How can a helical binder cover a surface where greasy side chains, exposed backbone and charged groups lie side by side? That is the problem at this site on the ubiquitin-like autophagy protein Atg8 from Pithoviruses. Burying nonpolar surface is generally favorable, but polar groups that lose their water need new partners.

The target sequence is: MQNRVSDIQEVISKHPDKVPVILIDRLGIMKSTRYITPRDQHVSEFLFHIRKRTVLRENEALFLFVGNTIPLTSQTMGSLYDKYKGVDLMLTMRVEKENSFGYHE

The starting design, an 84-residue minibinder, is: SAREMLEALAERYAAMRGLSEEAQEDILEDLYNEAIWIKIELLRRLREGEGEESEEEIRRQIRLAEELIDIFEEAIREVRRRMQ

Folding the sequences together gives this model.
């Protein structure tokens, strides 16, 4: 955790209405995995924003996980951040897709 | 390099002029996001002494990132005001 916490704190102090987000993207579907998003943005709005930056097909759905839980879409990103931020001061979430399972065995 | 990445952000900023306000807002949000994360990485390099660049060069790149962040943040506010 060297000095990354102080670097994030400096940025957060200048942008108190924002929260830093890291997406774990094991499938490689995201064009970007690092975000600074408004604290008052709902999860549904964040999902809409990041979906525009995916390589997903129209019939594929994007899911977010915080730990092993899917956050409620009516929650704000700020409430998720306050509840789940790590020691690195980041809200880390995992992205998954509900792909076309009918195309696999 | 960070300098090349920051210069690319400035070029994208200039190129968005003439697009719809909605398109400009989307682009600006991406530029702002990218500039913030470039600054965070530069701060890390400065503190850890990592990389080939001198401390002086890293500090110049941080100042450029800060200038771009300010420009993008104000531009976002302006575009949103016009959309209302």
């Amino acid at each position: 955790m060297q000095n990354r916490v102080s670097d994030i704190q400096e940025v957060i102090s200048k942008h108190p209405d924002k929260v830093p987000v890291i997406l774990i993207d094991r499938l490689g579907i995201m064009k970007s995995t690092r975000y600074i998003t408004p604290r008052d943005q709902h999860v549904s709005e964040f999902l809409f924003h990041i979906r525009k930056r995916t390589v997903l097909r129209e019939n594929e759905a994007l899911f977010l996980f915080v730990g092993n839980t899917i956050p409620l879409t009516s929650q704000t990103m700020g409430s998720l951040y306050d509840k789940y931020k790590g020691v690195d001061l980041m809200l880390t979430m995992r992205v998954e897709k509900e792909n076309s399972f009918g195309y696999h065995e | 390099s960070a300098r090349e990445m920051l210069e690319a952000l400035a070029e994208r900023y200039a190129a968005m002029r003439g697009l719809s306000e909605e398109a400009q807002e989307d682009i600006l949000e991406d530029l702002y996001n990218e500039a913030i994360w470039i600054k965070i990485e530069l701060l890390r390099r400065l503190r850890e002494g990592e990389g080939e660049e001198s401390e002086e060069e890293i500090r110049r790149q941080i100042r450029l990132a800060e200038e771009l962040i300010d420009i993008f943040e104000e531009a976002i506010r302006e575009v949103r005001r016009r959309m209302q």

Each step alters the baseline, the best binder so far. All structures, and every rise, fall or tie in binding, are computed rather than measured.

## Step 1: Position 37

What does arginine in place of Trp37, on the binder's second helix, do?

Prediction: Computed binding goes down, and the starting design remains the baseline. The tryptophan lies against the target's Pro20, Ile22, Arg34, Tyr35 and Met90. The arginine variant cannot be placed reliably, but a positive charge probably suits this largely nonpolar pocket poorly, especially beside target Arg34.

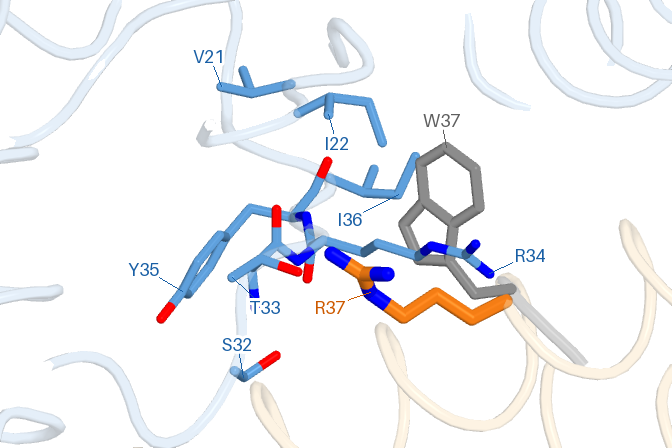
Arginine (orange) in place of Trp37 (gray) is overlaid on the earlier design's pose, with target residues including Ile22, Arg34 and Tyr35 in blue. Dashes in these pictures mark polar contacts in a single prediction; the description keeps to bonds found in a majority of the models.

## Step 2: Positions 29 and 36

What follows from tryptophan in place of Glu29 and phenylalanine in place of Ile36?

Prediction: Computed binding goes up, and both changes enter the baseline. Where glutamate only grazes target His49, tryptophan rests against the target's Tyr35, Phe46, His49 and Arg53, a plausible home for a broad ring. Phenylalanine keeps isoleucine's target partners, Val11, His15 and Ile36.

Elsewhere, binder Glu73 gains a salt bridge to target Lys18 but nears the like-charged target Asp17. Binder Tyr32 loses target His15, and binder Asn33 loses a hydrogen bond to the backbone of target Arg34. This step alone cannot divide the credit.

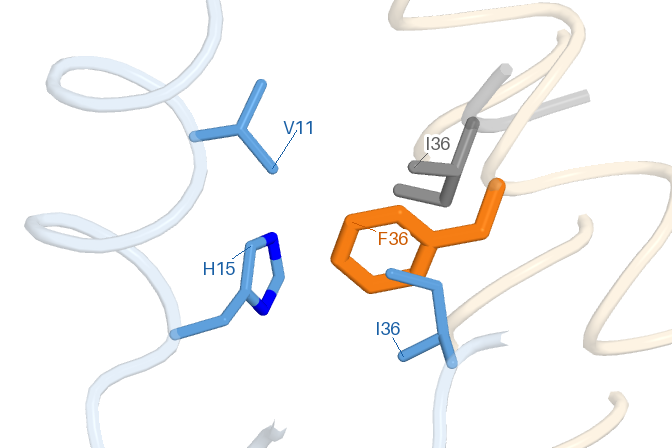
Phenylalanine in place of Ile36 appears with target Val11, His15 and Ile36.

## Step 3: Position 29

How does isoleucine in place of Trp29 fare?

Prediction: Computed binding goes down, so tryptophan stays. No trustworthy arrangement emerges for this variant. A short, branched side chain probably cannot span the target's Tyr35, Phe46, His49 and Arg53 as the ring does, which suggests that greasiness alone is insufficient.

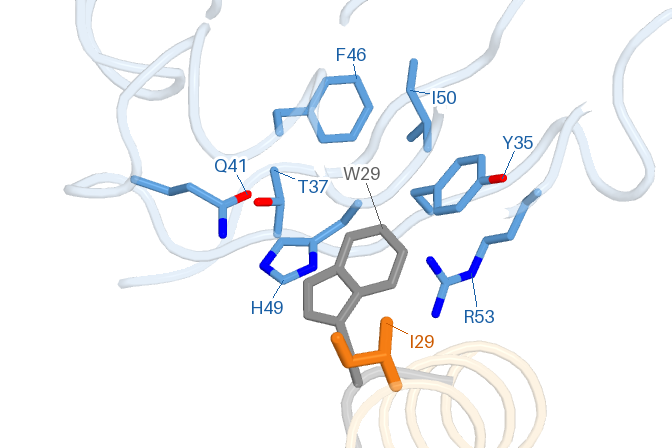
Isoleucine in place of Trp29 is shown with target residues including Tyr35, Phe46, His49 and Arg53.

## Step 4: Position 32

What is the effect of phenylalanine in place of Tyr32?

Prediction: Computed binding goes up, making this the baseline. Both rings lean on the target's Lys18 and Ile36, so the contacts do not explain the gain. Tyrosine's hydrogen bond to target His15 is already gone, and removing an unpaired hydroxyl may make the ring easier to bury.

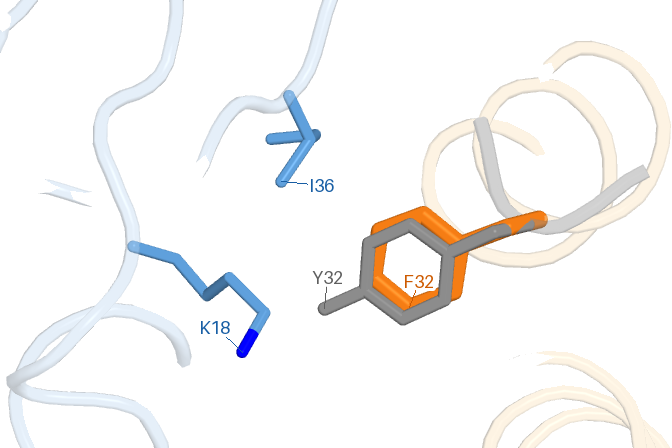
Phenylalanine in place of Tyr32 appears with target Lys18 and Ile36.

## Step 5: Position 41

What happens with aspartate in place of Glu41?

Prediction: Computed binding goes up, and the change is kept. Glutamate has no lasting target partner, whereas aspartate forms a salt bridge with target Arg34. The shorter side chain may hold the same charge in a more useful spot. Binder Trp37 also gains a hydrogen bond to the backbone of target Tyr35, while losing contact with target Ile36.

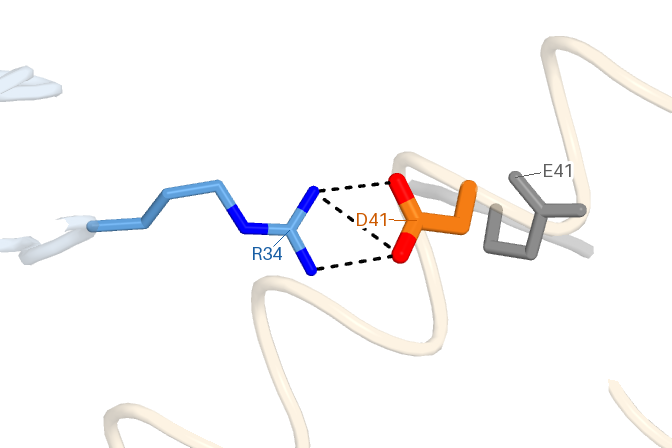
Aspartate in place of Glu41 is drawn with target Arg34.

## Step 6: Positions 38 and 69

What comes of threonine in place of Ile38 and phenylalanine in place of Ile69?

Prediction: Computed binding goes up sharply, and both changes carry forward. Neither residue at position 38 steadily touches the target. On the binder's third helix, phenylalanine reaches the target's His15 and Lys18 where isoleucine has no stable contact, while binder Phe36 leaves that histidine. The added packing is a plausible cause, but neither change is tested alone.

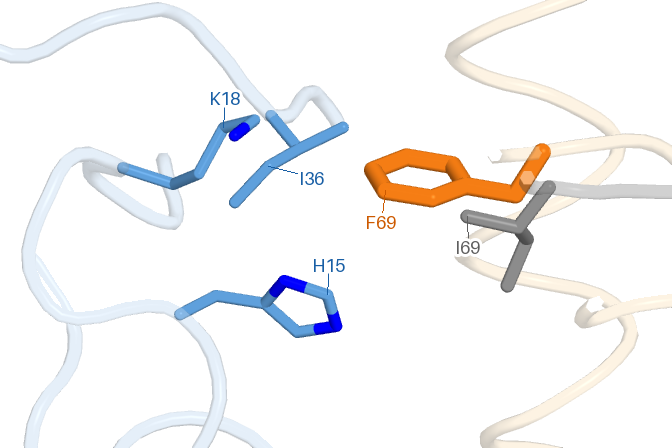
Phenylalanine in place of Ile69 appears with target His15, Lys18 and Ile36.

## Step 7: Position 36

How does the design respond to isoleucine in place of Phe36?

Prediction: Computed binding goes down, and the baseline keeps phenylalanine. Both side chains meet the target's Val11 and Ile36, though the ring may fill the space better. Other contacts shift too: binder Trp37 trades target Pro20 for Ile8, binder Leu43 gains target Asp7 and Glu10, and binder Arg47 stops packing against target Asp7.

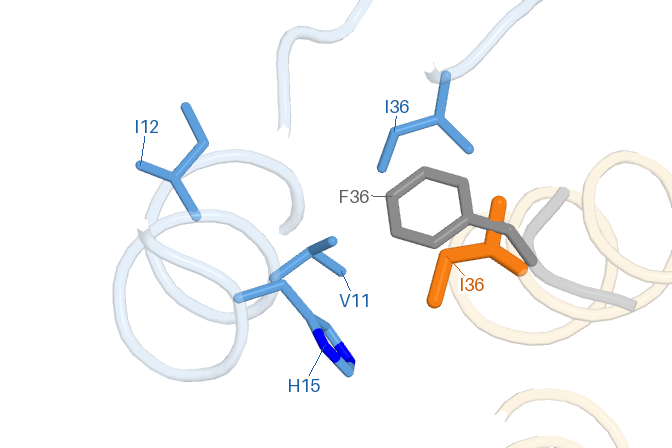
Isoleucine in place of Phe36 is shown with target Val11, Ile12, His15 and Ile36.

## Step 8: Position 30

What does asparagine in place of Asp30 do?

Prediction: Computed binding holds about level, so aspartate remains. A salt bridge with target Arg53 gives way to a hydrogen bond and packing with the same arginine, and binder Trp29 adds contact with target Ile50. These may make up for the lost charge pair.

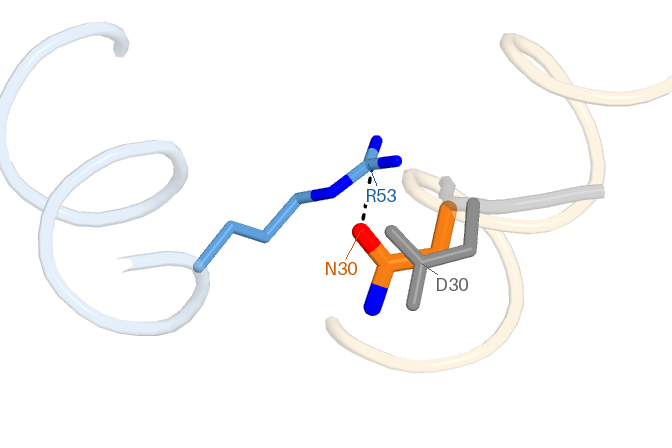
Asparagine in place of Asp30 is drawn with target Arg53.

## Step 9: Position 40

What results from phenylalanine in place of Ile40?

Prediction: There is little change in computed binding, and the baseline stands. Isoleucine touches the target's Ile8 and Val11, while the ring keeps only Ile8. Binder Arg44 also approaches the similarly positive target Arg4. Extra bulk brings no evident benefit here.

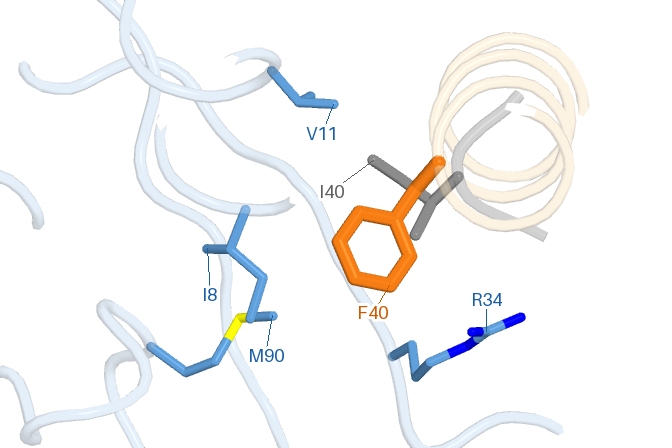
Phenylalanine in place of Ile40 appears with target Ile8, Val11, Arg34 and Met90.

## Step 10: Positions 29 and 36

What happens with glutamate in place of Trp29 and isoleucine in place of Phe36?

Prediction: Computed binding goes down steeply, and neither change is kept. Glutamate touches and hydrogen-bonds to target His49, but gives up the target's Tyr35, Phe46 and Arg53. Isoleucine retains target Val11 and Ile36 and adds His15. Among other shifts, binder Phe69 loses target Lys18, and binder Asn33 regains its bond to the backbone of target Arg34. The fall exceeds that from isoleucine alone in step 7, suggesting that losing binder Trp29 carries its own cost.

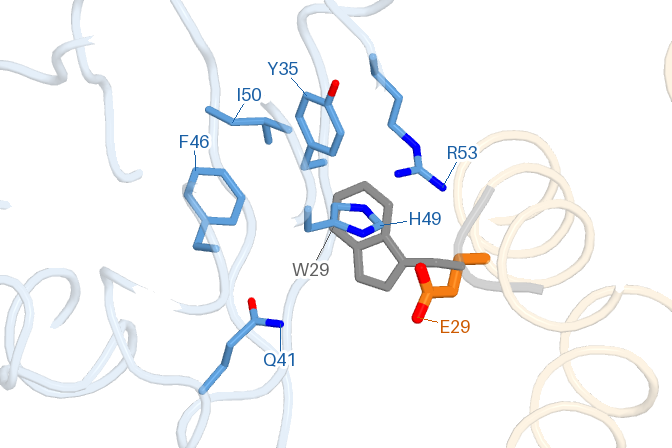
Glutamate in place of Trp29 is shown with target residues including Tyr35, Phe46, His49 and Arg53.

## Step 11: Positions 40 and 69

How do tyrosine in place of Ile40 and threonine in place of Phe69 fare together?

Prediction: Computed binding stays about the same, leaving the baseline unaltered. Tyrosine keeps the target's Ile8 and Val11 and adds Asp7 and Met90. Threonine merely brushes target His15 and loses Lys18, while binder Phe32 picks up that histidine and binder Phe36 reaches target Ile12. Gains may offset losses, or both changes may matter little.

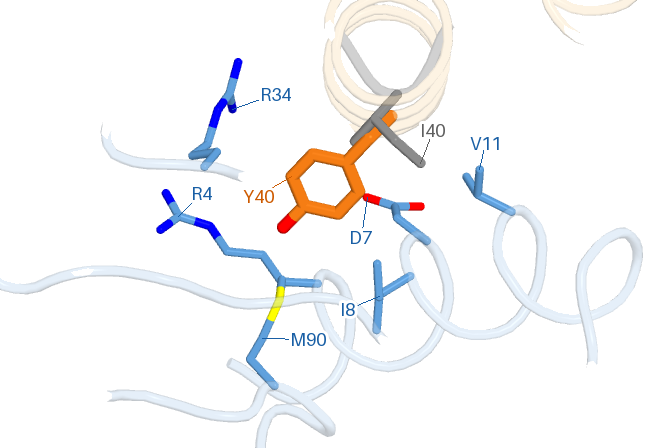
Tyrosine in place of Ile40 appears with target residues including Asp7, Ile8, Val11 and Met90.

## Step 12: Position 80

What is the effect of histidine in place of Arg80?

Prediction: Computed binding scarcely moves, and arginine is retained. Its salt bridge from the third helix to target Glu45 disappears, and histidine finds no regular partner. The bridge may be worth little because water competes for both charges.

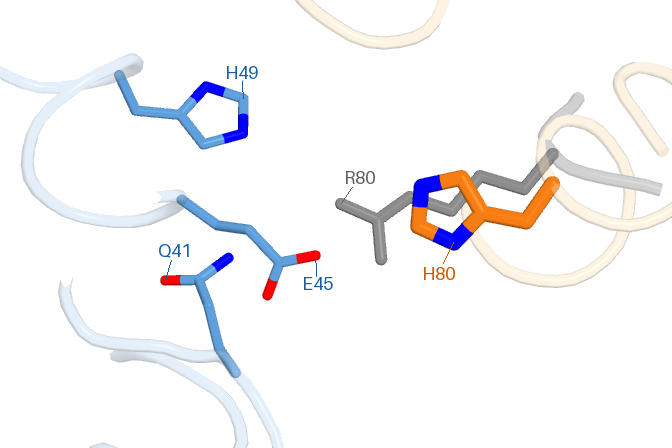
Histidine in place of Arg80 is drawn with target Gln41, Glu45 and His49.

## Step 13: Positions 40 and 80

What follows from valine in place of Ile40 and glutamine in place of Arg80?

Prediction: The pair leaves computed binding roughly unchanged and is not adopted. Valine still reaches the target's Ile8 and Val11, and binder Trp37 also gains target Ile8. Glutamine loses the bridge to target Glu45, again suggesting that it is dispensable.

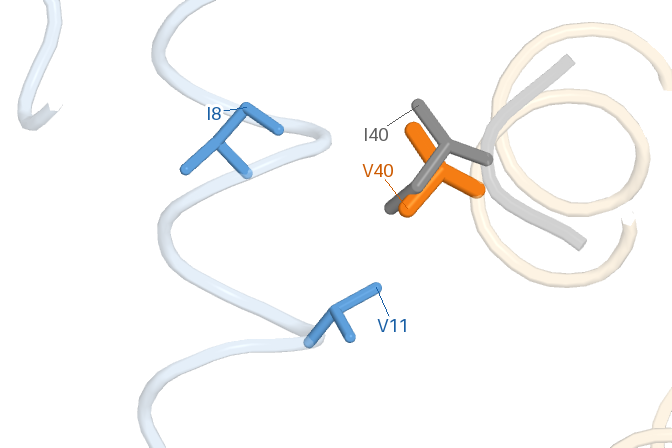
Valine in place of Ile40 appears with target Ile8 and Val11.

## Step 14: Position 25

What does glutamine in place of Glu25 do?

Prediction: Computed binding is essentially steady, so the baseline stays. The change removes a negative charge near target Glu45 without creating a lasting contact, and binder Arg47 loses its packing against target Asp7. The repulsion may be weak, or its relief may be cancelled by that loss.

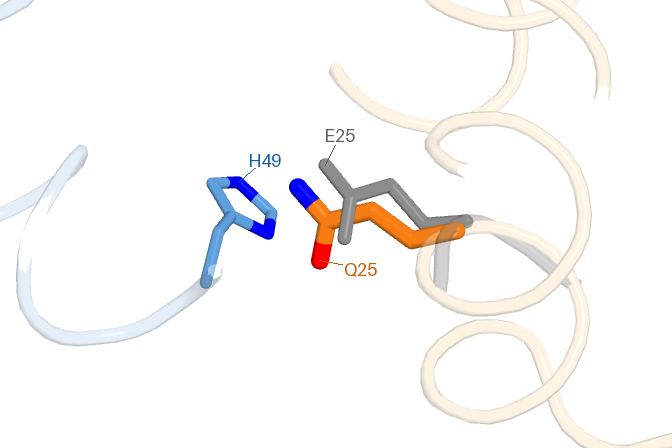
Glutamine in place of Glu25 is shown with target His49.

## Step 15: Positions 32 and 37

What comes of histidine in place of both Phe32 and Trp37?

Prediction: Computed binding goes down, and both changes are dropped. Binder His32 keeps the target's Lys18 and Ile36. Binder His37 retains target Arg34 and Tyr35, including the backbone hydrogen bond, but loses Pro20 and Met90. Binder Trp29 also loses target Phe46. Smaller, more polar rings probably bury less nonpolar surface, though neither change can be singled out.

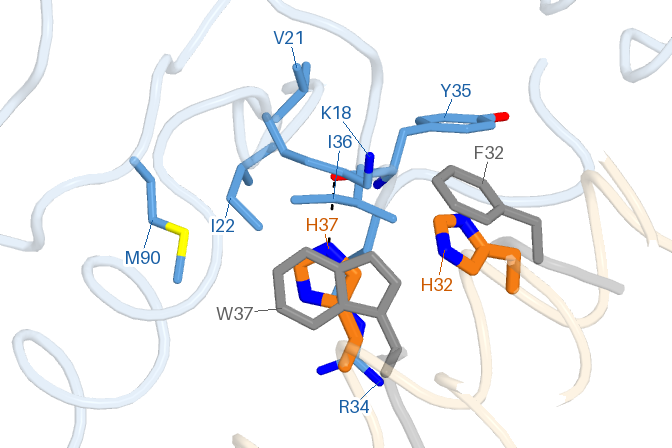
Histidines in place of Phe32 and Trp37 appear with target residues including Lys18, Arg34, Tyr35, Ile36 and Met90.

## Step 16: Position 33

How does histidine in place of Asn33 fare?

Prediction: Computed binding goes down, so asparagine stays. Both residues lie against target Tyr35, but only asparagine hydrogen-bonds to the backbone of target Ile36. Losing that bond likely outweighs a new contact between binder Trp37 and target Ile22.

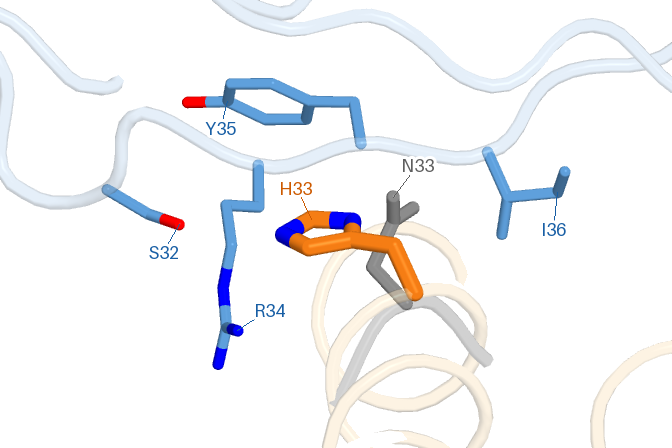
Histidine in place of Asn33 is drawn with target Ser32, Arg34, Tyr35 and Ile36.

## What the target asks of a binder

The best design is the baseline set in step 6, with computed binding far above the start. Its new residues are Trp29, Phe32, Phe36, Thr38, Asp41 and Phe69.

Its sequence is: SAREMLEALAERYAAMRGLSEEAQEDILWDLFNEAFWTKIDLLRRLREGEGEESEEEIRRQIRLAEELFDIFEEAIREVRRRMQ

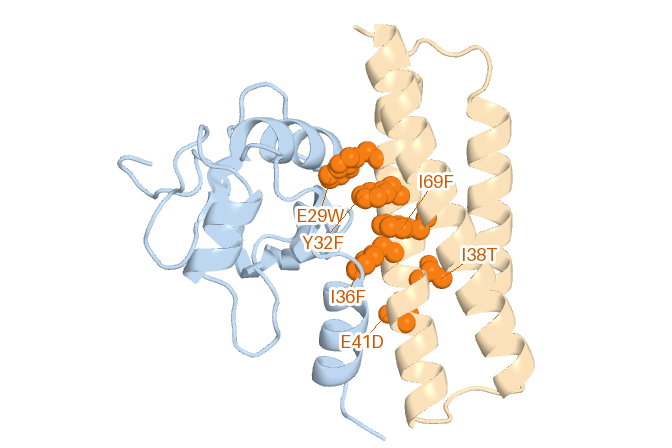
The final complex shows the target in pale blue and the binder in pale orange, with side chains that differ from the start as orange spheres.

The predictions favor an aromatic face on the binder's second helix. Binder Trp29 covers the target's Tyr35, Phe46, His49 and Arg53, while binder Trp37 occupies the pocket around target Pro20 and Met90. Between them, phenylalanine is preferred to tyrosine at position 32 and to isoleucine at 36.

The favored polar residues are short: binder Asn33 for the backbone of target Ile36, and binder Asp41 for target Arg34. Binder Thr38 and Phe69 are favored as a pair, with only the ring steadily touching the target. Binder position 40 accepts nonpolar side chains of several sizes, and the charges at 25, 30 and 80 each appear negotiable.

The predictions argue against smaller or charged replacements for the tryptophans, paired histidines at 32 and 37, and a residue at 33 that gives up the backbone hydrogen bond.